Interviewer: A glutamate on a helix marks this site on SufU, a zinc-dependent sulfurtransferase from Alphaproteobacteria.

The target is: MDAAALYQKQILALAREARASKRLDEPMHTASARNPTCGDRVTVDLNTDDDGRISAMGAKVEGCALCEAATGLMLTTMAGQRLSDTARFQDEITDWLEGKSDDTAIDGQDSFIPVKSFSARHGCVTLPFRALGKAAPKE

The starting nanobody is: EVQLVESGGGLVQAGGSLRLSCAASGSISSNVSMGWYRQAPGKQRVVVASILSGGATLYSNSVKGRFTISRDNAKNTVYLQMNSLKPEDTAVYYCWLMEGSGEFYWGQGTQVTVSS

How are its mutations judged?

Designer: Structures and outcomes alike are computed, not measured. Each trial mutates the template, the best binder so far. Numbering is sequential along each chain, not by antibody convention.

Interviewer: What does V32L/E103Q do? V32 has no steady contact, and E103 grazes target S55 and A56.

Designer: The modelled interaction gets stronger, making this the template. L32 stays unengaged, while Q103 hydrogen-bonds to target S55's backbone, a plausible but unisolated contribution.

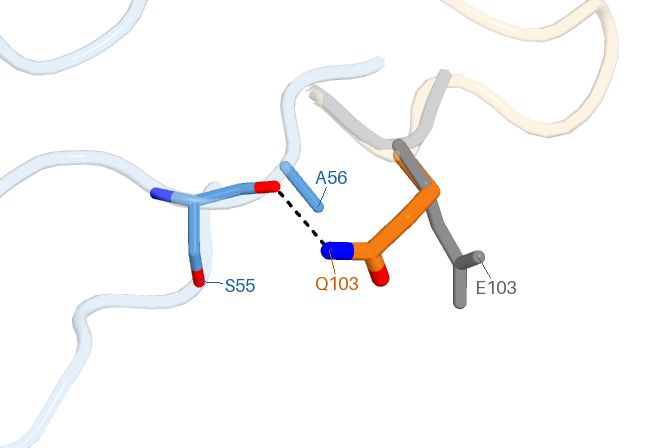
E103Q beside target S55 and A56, with the old side chain gray, the new orange and the target blue. Throughout, dashed lines are the polar contacts of just the one model drawn; the text goes by what most predictions agree on, which may be fewer bonds.

Interviewer: And T57S/F104P? T57 makes a backbone hydrogen bond with target Q10; F104 lies against target I54 through M57 and A79, pairing backbones with S55.

Designer: It ranks far lower, with no reliable placement. Proline lacks an amide hydrogen, so it may break that pairing.

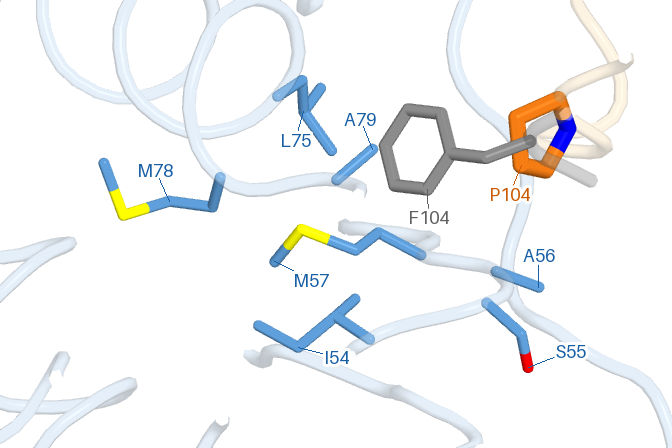
F104P near target I54 through M57.

Interviewer: What about L52Y/Y59H/M98F? L52 contacts target A13, E17 and T76. Y59 skims target D107 and G108, and M98 target E17 and L75.

Designer: Computed binding drops sharply. Y52 adds target L14 and F98 meets target L75, while H59 disengages. These contacts don't explain the drop.

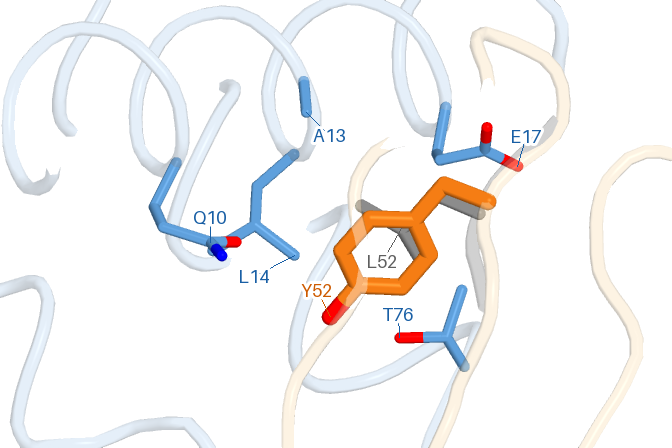
L52Y near target A13, L14, E17 and T76.

Interviewer: S53 hydrogen-bonds twice to that glutamate, target E17. What if S53D/F104W changes it along with the strand-facing ring?

Designer: It is predicted to be very damaging, leaving no dependable pose. Aspartate probably repels the glutamate, and tryptophan may fit poorly.

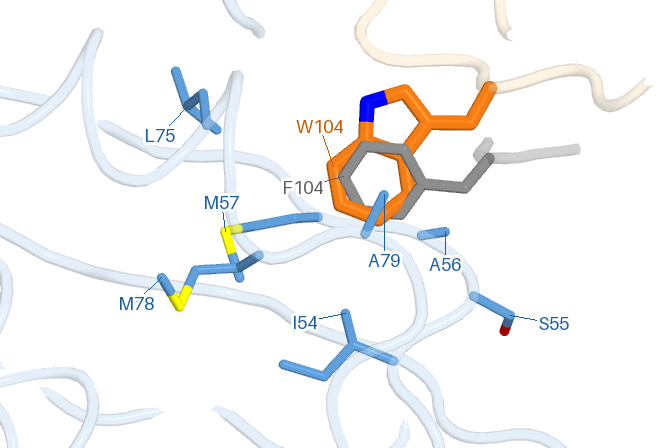
F104W near target S55, L75 and A79.

Interviewer: And G54P/F104L, replacing that ring and a glycine brushing target R16 and E17?

Designer: It ranks lower. P54 rests on target R16; L104 keeps the backbone pairing but loses target M57, perhaps filling the space less well.

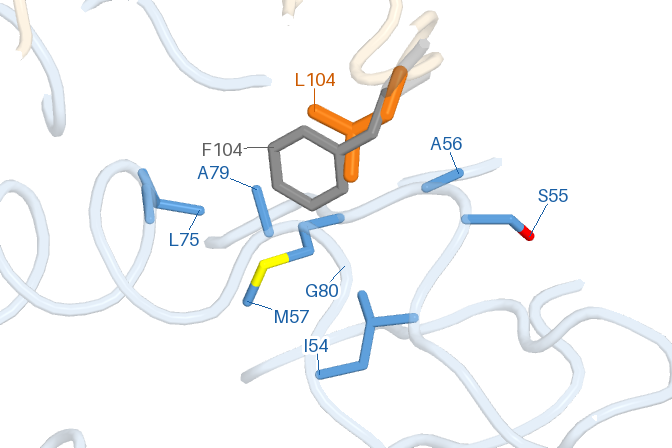
F104L near target I54 through M57.

Interviewer: L52S/G102H changes the leucine against the helices and a glycine pairing backbones with target M57. What follows?

Designer: The modelled interaction gets much weaker, and the pose is uncertain. Lost nonpolar packing or crowding at the strand could be responsible.

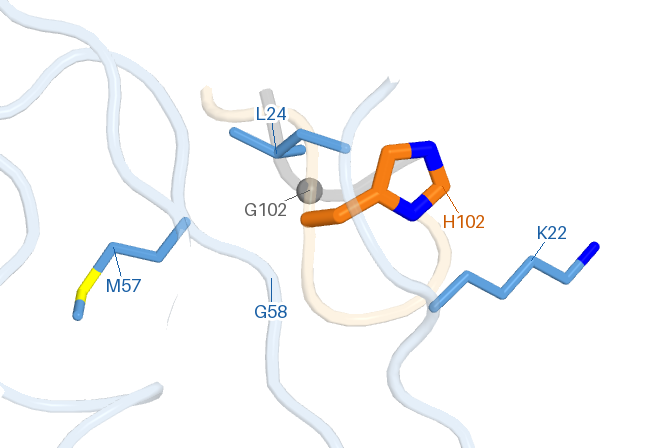
G102H near target L24 and M57.

Interviewer: How about L52G/M98Y, changing that leucine and the lightly engaged methionine?

Designer: Computed binding goes down. Y98 hydrogen-bonds to target S21 and M57, but G52 hardly reaches the target and three hydrogen bonds vanish elsewhere, probably outweighing those gains.

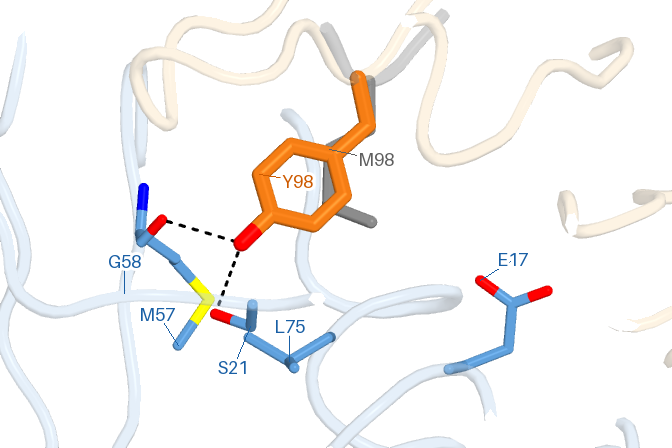
M98Y near target S21, M57 and L75.

Interviewer: And W96P/F104M? W96 covers target T76 and A79, sharing the latter with F104.

Designer: That ranks far lower, without a convincing complex. Removing both rings likely strips packing, and proline may distort CDR3's base.

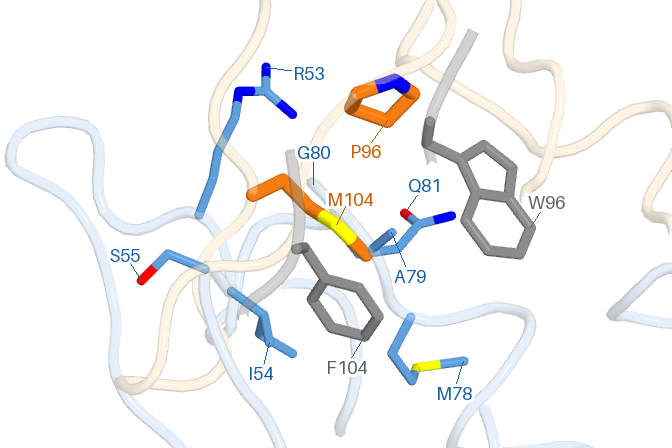
W96P/F104M laid onto the earlier design's pose, near target S55 and A79.

Interviewer: What of S33Y/T57Y, where the old residues hydrogen-bond to target E17 and Q10, respectively?

Designer: It is predicted to weaken binding greatly. Y33 still bonds to target E17, but Y57 only skims target Q10. Two bulky rings may shift the fit.

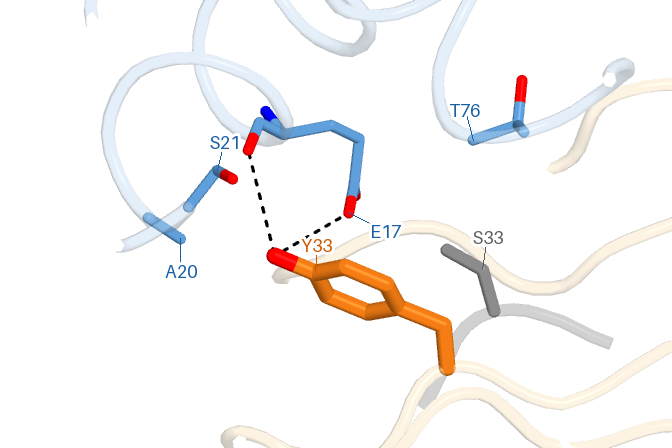
S33Y near target E17 and T76.

Interviewer: Q103E/F104W changes both residues bonded to target S55's backbone. How does it fare?

Designer: Computed binding falls steeply. E103 loses its bond; W104 keeps the pairing but trades target I54, A56 and M57 for L75 and T76. Both may loosen the hold on the strand.

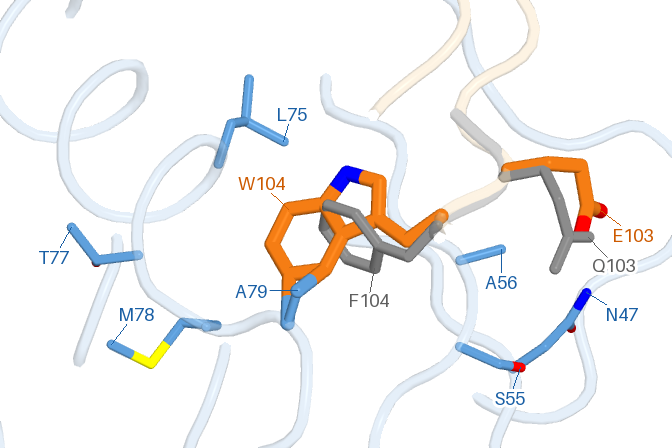
Q103E/F104W near target N47, S55 and L75.

Interviewer: And S50F/L52V? S50 hydrogen-bonds to target D107, while L52 spans target A13, E17 and T76.

Designer: The modelled interaction weakens. F50 exchanges that bond for contact with target T76, and V52 retains only target E17, suggesting valine is too short.

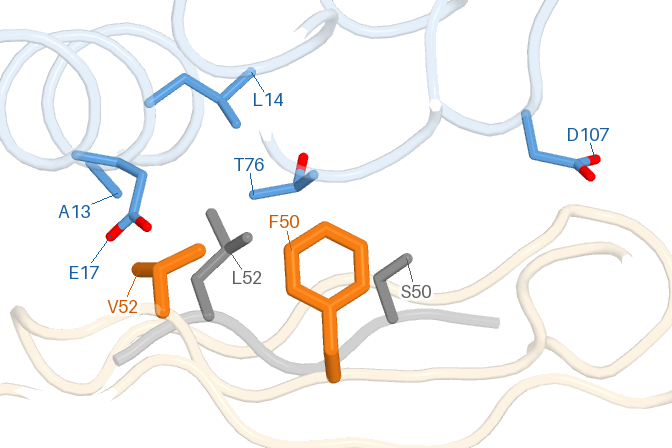
S50F/L52V near target E17, T76 and D107.

Interviewer: What about S33V/G54S/M98L? S33 bonds to target E17, which the other two only brush.

Designer: Computed binding goes up, and this becomes the template. V33 and L98 both settle against target T76, S54 stays peripheral, and binder Y37 gains target A79 and G80. Nonpolar packing may repay the lost bond, though no mutation is isolated.

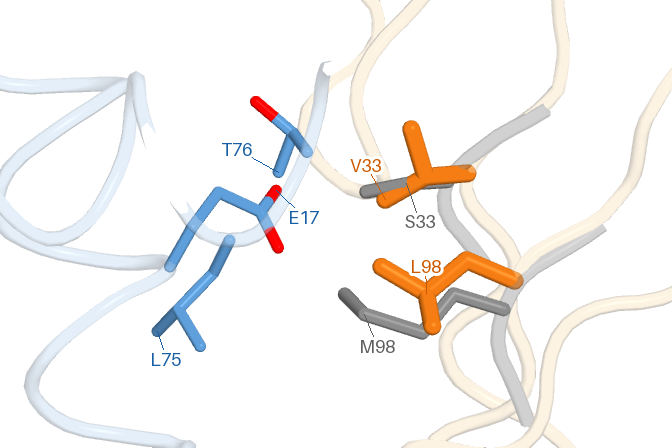
S33V/M98L near target E17, L75 and T76.

Interviewer: And G100S/S101T/F104Y? G100 has no steady partner, S101 grazes target L24 and M57, and F104 lines the strand.

Designer: It is predicted to be tolerated, ranking about level, so the template stays. Y104 adds a hydrogen bond to target L75's backbone, while S100 and T101 hardly engage. Binder Y37 loses its packing, possibly offsetting the gain.

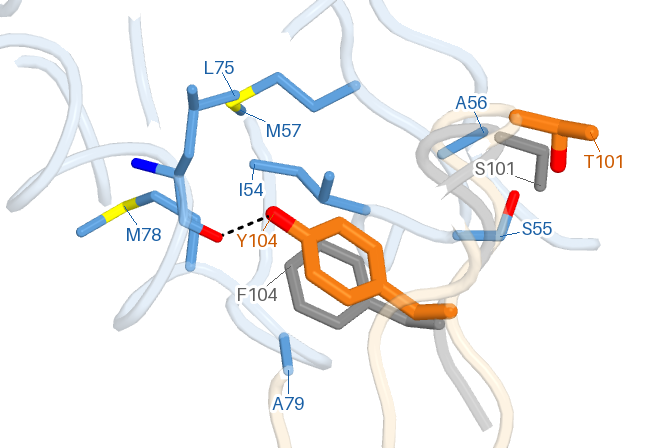
S101T/F104Y near target S55, M57 and L75.

Interviewer: What does L98Y/F104Y do, replacing that phenylalanine and the leucine on target T76?

Designer: Computed binding is essentially unchanged, and neither is kept. Y98 and Y104 bond to the target backbone at M57 and L75, but binder Y37 and R45 lose contacts, perhaps cancelling the benefit.

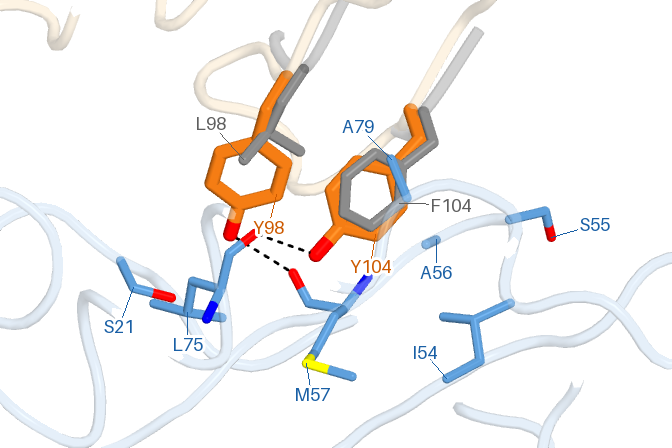
L98Y/F104Y near target M57 and L75.

Interviewer: And A56V/F104Y? Binder A56 barely reaches target A13, and F104 still lines the strand.

Designer: This ranks higher and becomes the template. V56 nestles against target K9, Q10 and A13, and Y104 again bonds to target L75. Since tyrosine brings no net gain in its other combinations, valine plausibly matters, though it is never tested alone.

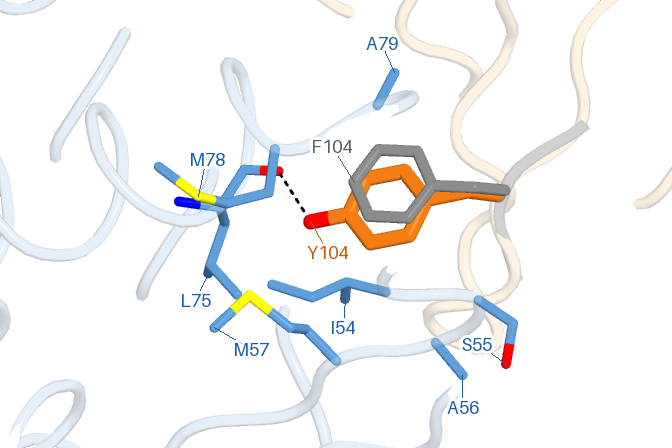
F104Y near target S55, L75 and M78.

Interviewer: How about S101T/Q103R? S101 skims target L24, and Q103 bonds to target S55.

Designer: The ranking hardly moves, and the template stands. T101 remains marginal and R103 loses the bond, suggesting that bond is dispensable here.

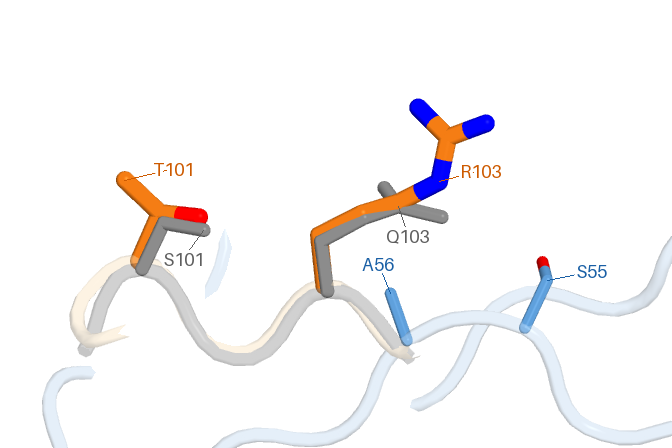
S101T/Q103R near target S55 and A56.

Interviewer: And L52R/T57A? L52 now contacts target A13, L14, E17 and T76, while T57 just brushes target Q10.

Designer: The modelled interaction gets far weaker. A57 stays marginal; R52 forms a salt bridge with target E17, but loses target A13 and L14, and binder S53's bonds disappear. Arginine may compete with serine for the glutamate.

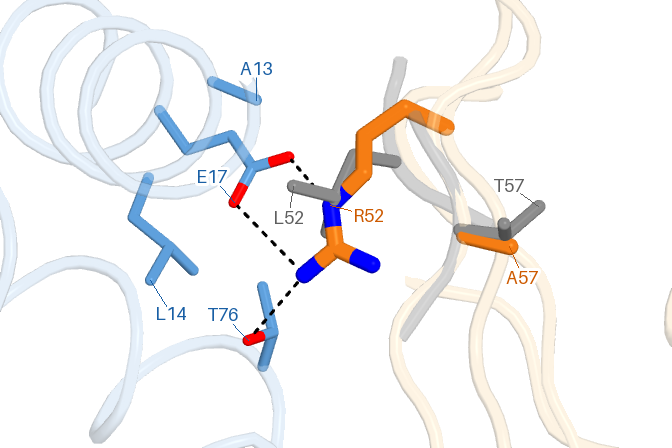
L52R/T57A near target A13, L14, E17 and T76.

Interviewer: What about S53D/Y104R, replacing the serine bonded to target E17 and the tyrosine along the strand?

Designer: It is predicted to be severely damaging, with no trustworthy pose. Charge repulsion and lost aromatic packing are both plausible causes.

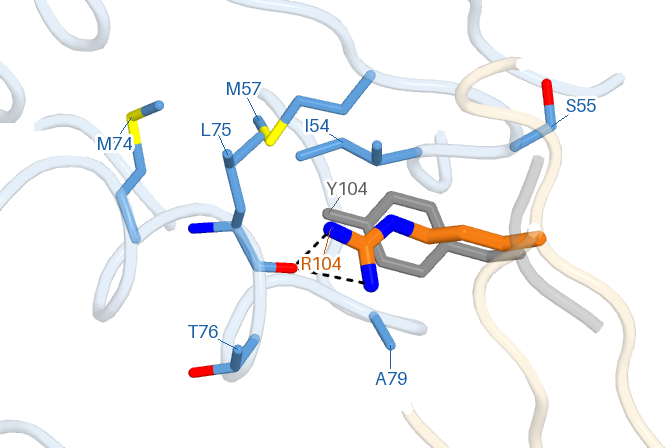
Y104R near target I54, M57 and L75.

Interviewer: Which design is best overall?

Designer: The one carrying V32L/S33V/G54S/A56V/M98L/E103Q/F104Y, which ranks far above the start and has a confidently predicted interface.

Its sequence is: EVQLVESGGGLVQAGGSLRLSCAASGSISSNLVMGWYRQAPGKQRVVVASILSSGVTLYSNSVKGRFTISRDNAKNTVYLQMNSLKPEDTAVYYCWLLEGSGQYYWGQGTQVTVSS

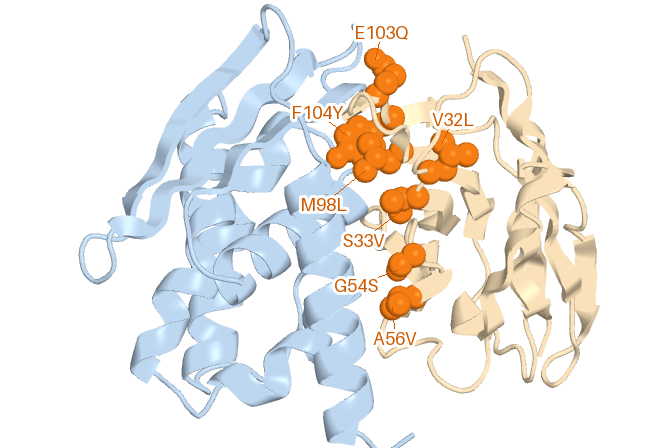
The final complex, with the target pale blue, the binder pale orange and mutated side chains as orange spheres.

Interviewer: So what does this target want from a binder?

Designer: Along the target strand at S55 to M57, the predictions favor backbone pairing from binder G102 and position 104, with phenylalanine or tyrosine at 104. At target E17, they favor neutral hydrogen bonding from binder S53, with L52 packed beside it.

They also favor nonpolar cover: binder V33, W96 and L98 around target T76, and binder V56 and L58 along the helix bearing target Q10. The framework takes part too, with binder Y37 and R45 against target A79 and G80, and binder K64 salt-bridged to target D110.

Because mutations come in groups, individual blame is uncertain. Still, the predictions argue against replacing binder L52, putting aspartate at 53, or giving 104 tryptophan or a nonaromatic residue. A new hydrogen bond or salt bridge appears to be worth little when it costs existing packing.